# Side-chain swaps in a minibinder against a Vibrio carboxymuconolactone decarboxylase family protein

The site posed a problem of mixed chemistry: a binder had to cover a largely helical surface of alanines and larger hydrophobic residues while accommodating the glutamates and amides beside them. The target was a Vibrio protein of the carboxymuconolactone decarboxylase family, and the binder had 92 residues.

Target sequence: MSWKERELATIAALANMNGVNSQLQAHYLIAMKNGVTPTQLKNFIDVMREECGEHIALNAADVLNTVLN

Starting binder: DEADEEVIAEIRRLVASDPEFRRYYEEAARFFGEEAMDAAVDLVLTILEESGVDDPEEVQRILVRVARVLAKLSIRRGGDPSRLDALFFDPQ

Co-folded model of the target and the binder:
């Protein structure tokens, strides 16, 4: 399994958990340091919106915006 | 800690027999490969154990959701694993 696939699986798991936003932030940074673009992460959040719901996606996007800003 | 390992092993067996999980696992595995999907399941179980999530129903829901997300990524790429980096854009 590629490292990108592992980071995406990790991000999806963390987004569906409570109280782990600092871990989610760290894994966004790890993914970007290793070549995943902010646009790719935003599109991944759209997939999570479709499969996990709006509340999950809003939190995932808020955490990503914290990392990007 | 050893009790957490026994709980994780039991949860892994329950999830493997779950028809919903198997459906999404199989769809994602056509794209990523079974070895990769097994590694993803192991990774998610490790994350959940480290975070103190030990309710079998919660673990099962999270694993099903991760499998759904990975299966959806495979559909958007048209089943071509070499295009993972472009997968977040609709080729159209």
């Amino acid at each position: 399994m590629s490292w990108k696939e592992r980071e995406l699986a990790t991000i999806a798991a963390l987004a569906n958990m409570n109280g782990v936003n600092s871990q989610l932030q760290a894994h966004y940074l790890i993914a970007m340091k290793n070549g995943v673009t902010p646009t790719q992460l935003k599109n991944f959040i759209d997939v999570m919106r479709e499969e996990c719901g709006e509340h999950i996606a809003l939190n995932a996007a808020d955490v990503l915006n914290t990392v990007l800003n | 800690d050893e009790a957490d390992e026994e709980v994780i092993a039991e949860i892994r067996r329950l999830v493997a027999s779950d028809p919903e999980f198997r459906r999404y696992y199989e769809e994602a595995a056509r794209f990523f490969g079974e070895e990769a999907m097994d590694a993803a399941v192991d990774l998610v179980l490790t994350i959940l154990e480290e975070s103190g999530v030990d309710d079998p129903e919660e673990v099962q829901r999270i694993l099903v959701r991760v499998a759904r997300v990975l299966a959806k990524l495979s559909i958007r790429r048209g089943g071509d694993p070499s295009r993972l980096d472009a997968l977040f854009f609709d080729p159209q």

All structures and binding outcomes here were predicted by computation, and none came from an assay. Each variant was compared with the parent sequence, meaning the best design up to that point. Swaps always refer to binder residues.

## I62M/R76H/D85E

In helix 4, I62 lay against target A13 and N16, and R76 touched target V47 and paired with E50. D85 had no lasting partner. The variant was inferior by the score. M62 traded target A13 for M17, E85 stayed unengaged, and H76 lost the salt bridge, plausibly being too short and mostly uncharged.

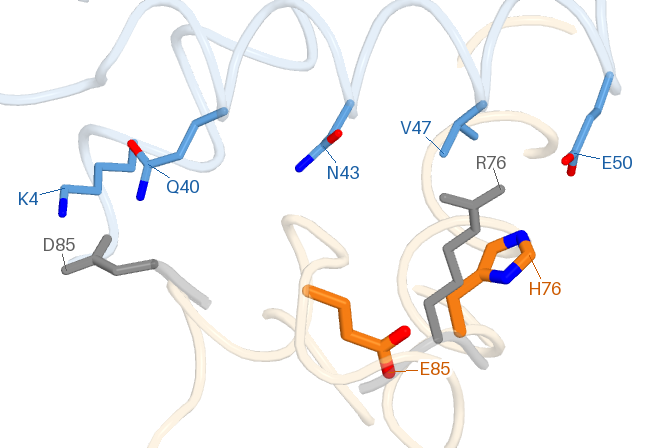
R76H and D85E near target K4, Q40, V47 and E50, with old side chains gray, new ones orange and target residues blue. Dashes in these pictures mark polar contacts in a single prediction; the text goes by what most predictions agree on, which may be fewer bonds.

## S51Q/I62N

S51, in helix 3, grazed target M17, V20 and Q23, while I62 met A13 and N16. The score rated this pair inferior. The binder shifted, and Q51 hydrogen-bonded to the target's N18 backbone. N62 held no steady contact, suggesting that a small amide replaced the hydrophobic surface poorly.

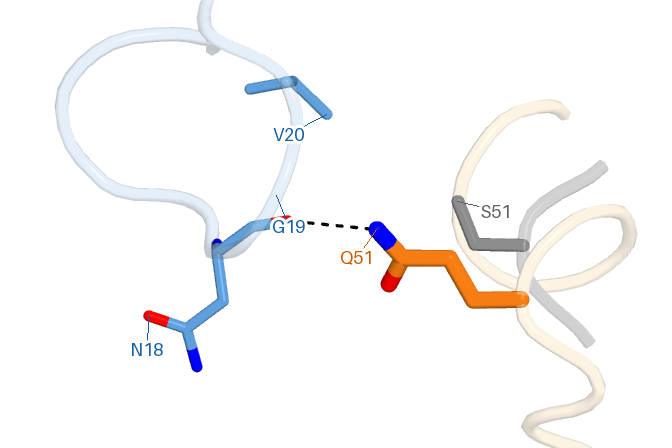
S51Q near target N18, G19 and V20, with the old binder laid onto the new pose.

## A40V/K72N

A40, in helix 3, rested on target M1. K72, in helix 4, lay along target V47 and formed salt bridges with E50 and E51. This variant was superior by the score and became the parent sequence. V40 additionally reached target A9, while N72 hydrogen-bonded to the same glutamates. Fuller packing or the shorter polar side chain could have helped.

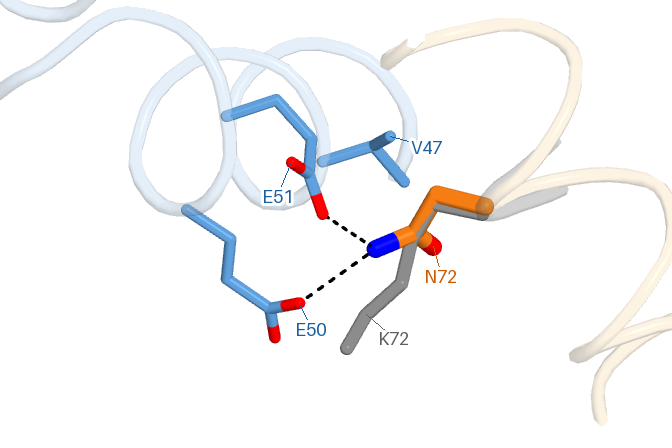
K72N beside target V47, E50 and E51.

## A36G/V40I/V66I

A36 touched target M1, V40 covered M1 and A9, and V66 sat on A12 and A13. The result was inferior by the score. Both isoleucines kept their partners, but G36 nearly lost target M1, and binder I62 left A13. Crowding at 66 or a glycine-loosened helix may have contributed.

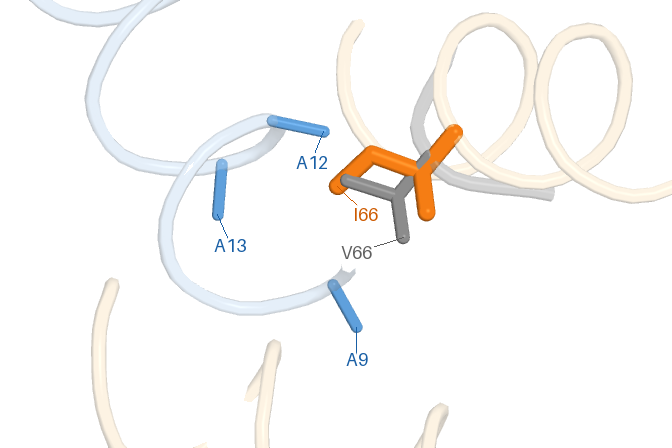
V66I facing target A9, A12 and A13.

## F32W/V66A

F32, in helix 2, contacted target M1 and E5, and V66 covered A12 and A13. By the score, the variant was far inferior. W32 retained only target E5, and A66 scarcely reached A12, so lost hydrophobic cover was a likely cause.

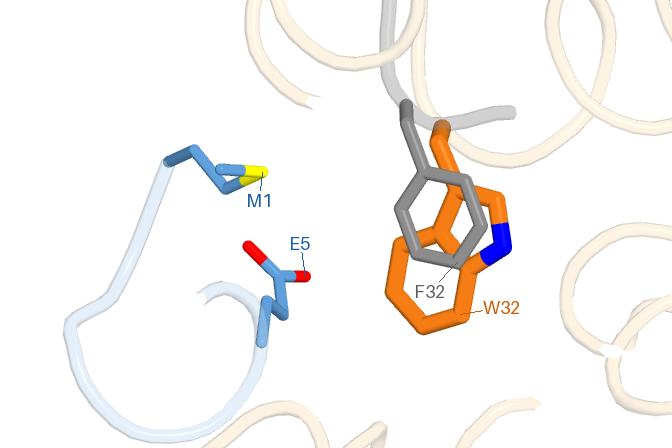
F32W beside target M1 and E5.

## S51H/N72R/A86S

S51 skimmed target M17, V20 and Q23, N72 engaged V47, E50 and E51, and A86 brushed Q40. The score was essentially unchanged, and the parent sequence stayed. H51 settled more closely onto the serine's neighbors, R72 formed a salt bridge with target E51 but left E50, and S86 was unengaged. Gains and losses may have canceled.

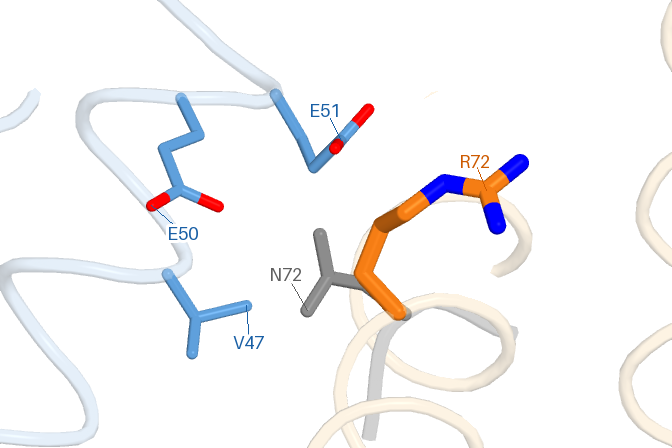
N72R near target V47, E50 and E51.

## L48F/R61K/V66T

L48 leaned on target M17, R61 grazed N16, and V66 covered A12 and A13. This combination proved far inferior by the score. F48 and T66 kept their partners and K61 had none, while binder V44 lost target A13 and binder I47 lost T10. Threonine resembles valine in shape, but burying its hydroxyl against alanines may have been costly.

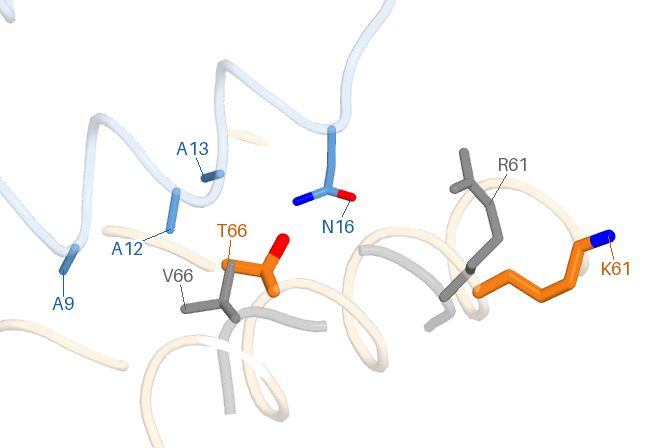
V66T and R61K near target A9, A12, A13 and N16.

## L43I/N72K/F89W

L43 lightly touched target R6 and T10, N72 hydrogen-bonded to E50 and E51, and the loop residue F89 had no steady partner. The score placed the variant as inferior. I43 met target R6, W89 reached Q40, and K72 restored the salt bridges, though binder F32 lost target M1. These mostly added contacts did not explain the decline.

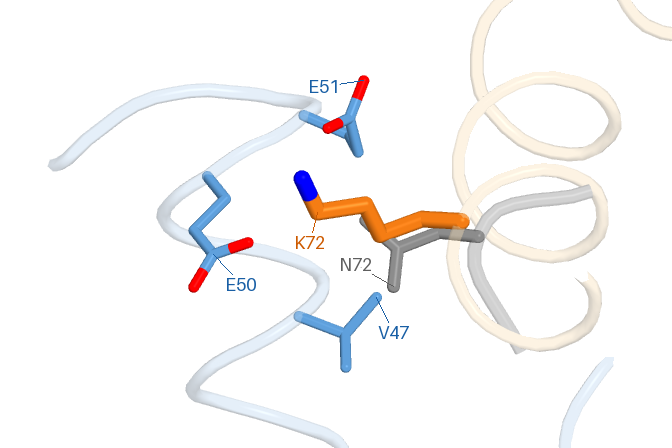
N72K beside target V47, E50 and E51.

## R77Y/L87A

R77 formed a salt bridge with target E5, and L87, in helix 5, touched Q40. The variant was about level with the parent sequence by the score and was not kept. Neither replacement held a target contact, suggesting that the original interactions mattered little.

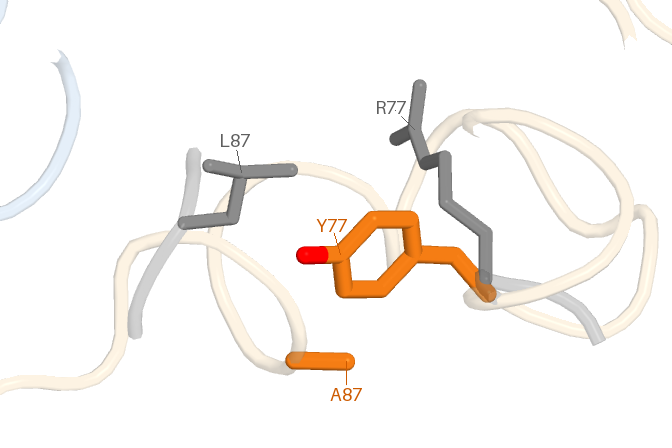
L87A and R77Y, with the old binder laid onto the new pose and no target residue close enough to draw.

## I62M/R65Y/L87M

I62 contacted target A13 and N16, R65 hydrogen-bonded to N16 and touched C52, and L87 met Q40. The outcome was far inferior by the score. M62 added target M17, M87 disengaged, and Y65 hydrogen-bonded to the A12 backbone in place of N16. Binder V44 and V66 lost target A13 and A12, respectively, so the ring may have disturbed the close fit there.

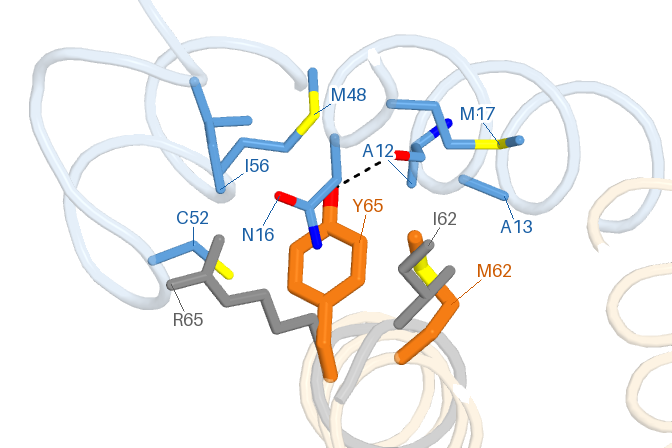
R65Y and I62M among target A12, A13, N16, M17 and C52.

## M37F/S51M/N72G

M37 grazed target M1, S51 skimmed M17, V20 and Q23, and N72 engaged V47, E50 and E51. By the score, this set was inferior. F37 made no steady contact, and M51 spread over target L14, M17, V20 and Q23. G72 gave up the hydrogen bonds and may have weakened helix 4, perhaps outweighing that gain.

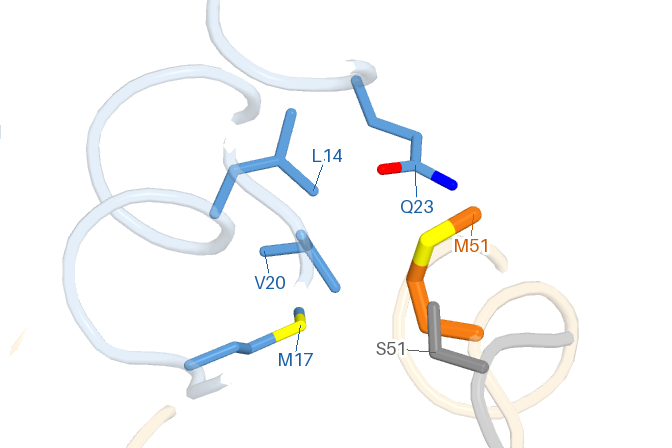
S51M against target L14, M17, V20 and Q23.

## R68H/R76L

R68 paired with target E51, while R76 paired with E50 and touched V47. The score judged the variant far inferior. H68 hydrogen-bonded to target E51, L76 disengaged, and binder N72 lost V47 and its bond to E50. Removing positive charge opposite this acidic patch was the probable cause.

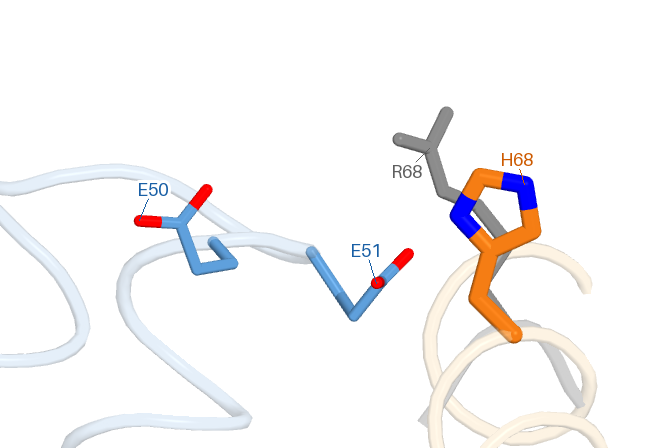
R68H near target E50 and E51.

## L43I/I47Q/L70W

In helix 3, L43 brushed target R6 and T10, and I47 lay on T10 and M17. In helix 4, L70 touched target A9. Superior by the score, this variant became the parent sequence. I43 covered target R6, A9 and T10, Q47 extended to A13 and L14, and W70 spanned L8, A9 and F44. Broader packing apparently outweighed the contacts lost by binder F32 and V40, although no swap was tested alone.

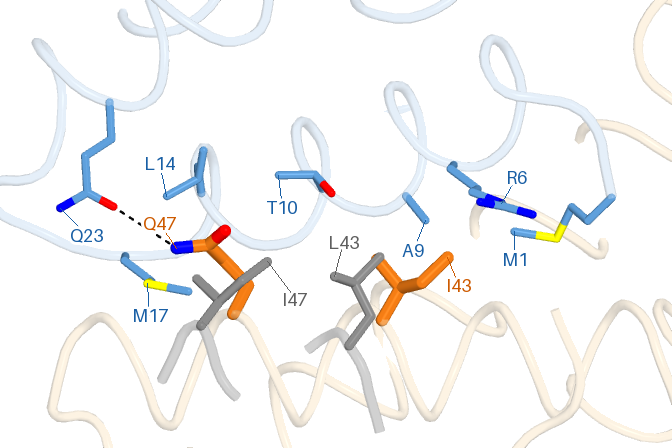
I47Q and L43I along target R6, A9, T10, L14 and M17.

## V44L/L48V

V44 sat on target A13, and L48 on M17. Exchanging them was inferior by the score. Both kept their partners, and binder I62 gained target M17, so the contacts offered no clear explanation. The side-chain sizes may simply have fitted less well.

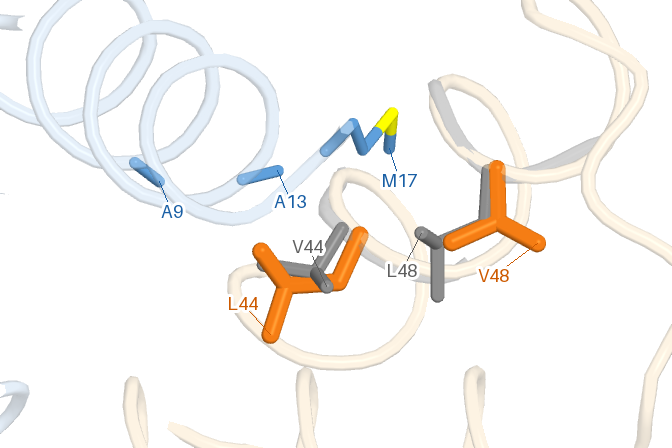
V44L and L48V opposite target A9, A13 and M17.

## D1N/W70Y

The terminal D1 paired with target R6, and W70 spanned L8, A9 and F44. This variant came out inferior by the score. N1 lost the salt bridge. Y70 hydrogen-bonded to the target backbone at E5 and A9 but left L8 and F44, perhaps a poor trade for the indole's hydrophobic reach.

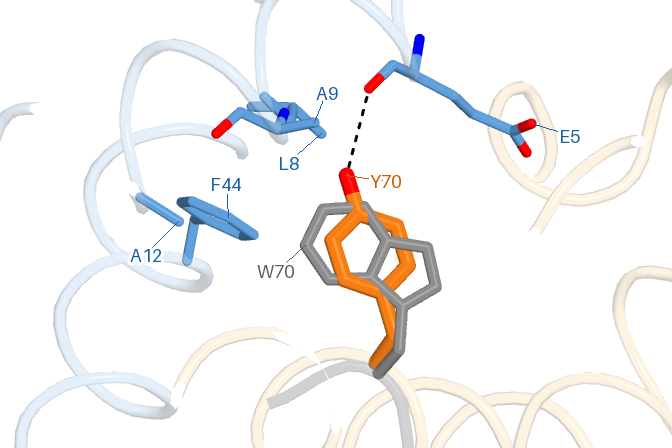
W70Y among target E5, L8, A9, A12 and F44.

## I62V/W70Y/L73R

I62 touched target N16, W70 covered L8, A9 and F44, and L73 met V47. The score again gave an inferior result. V62 added target A13, but R73 disengaged, and Y70 kept only a hydrogen bond to the A9 backbone. Reduced hydrophobic packing was again the likely reason.

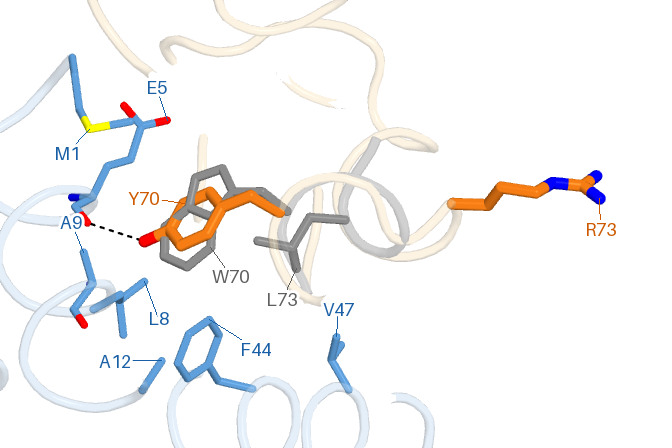
W70Y and L73R near target L8, A9, F44 and V47.

## What the predictions favored

The best design carried A40V/L43I/I47Q/L70W/K72N. It was far superior to the start by the score, and its interface was predicted with confidence.

Final binder: DEADEEVIAEIRRLVASDPEFRRYYEEAARFFGEEAMDAVVDIVLTQLEESGVDDPEEVQRILVRVARVWANLSIRRGGDPSRLDALFFDPQ

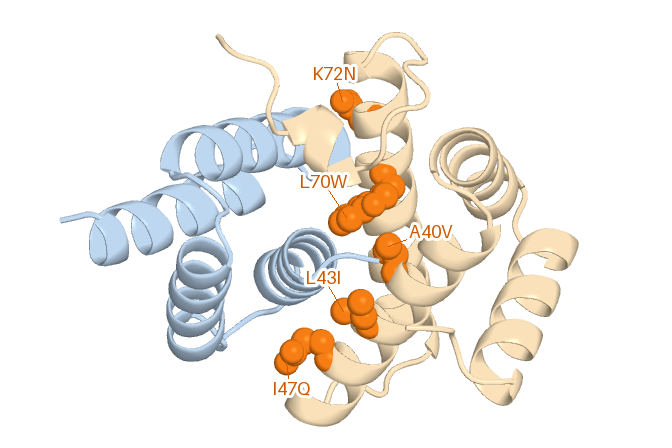
The final complex, with the target pale blue, the binder pale orange and changed side chains as orange spheres.

Binder helices 3 and 4 carried most of the interface. Every variant combined swaps, so individual preferences remained inferences.

Over the target's hydrophobic face, the predictions favored close-fitting nonpolar binder residues: V40 on M1, I43 near A9 and T10, V44 on A13, L48 on M17 and V66 on A12. Binder Q47 supplied length along target T10 to M17, and W70 a broad ring across L8, A9 and F44. At target N16, they favored binder I62 for packing and R65 for hydrogen bonding. Opposite target E50 and E51, they favored positive charge at binder 68 and 76, while neutral N72 sufficed between them.

The changes to avoid, on these predictions, were replacing binder I62 or V66, trading W70 for tyrosine, putting glycine into the interface helices, and removing the arginines at 65, 68 or 76.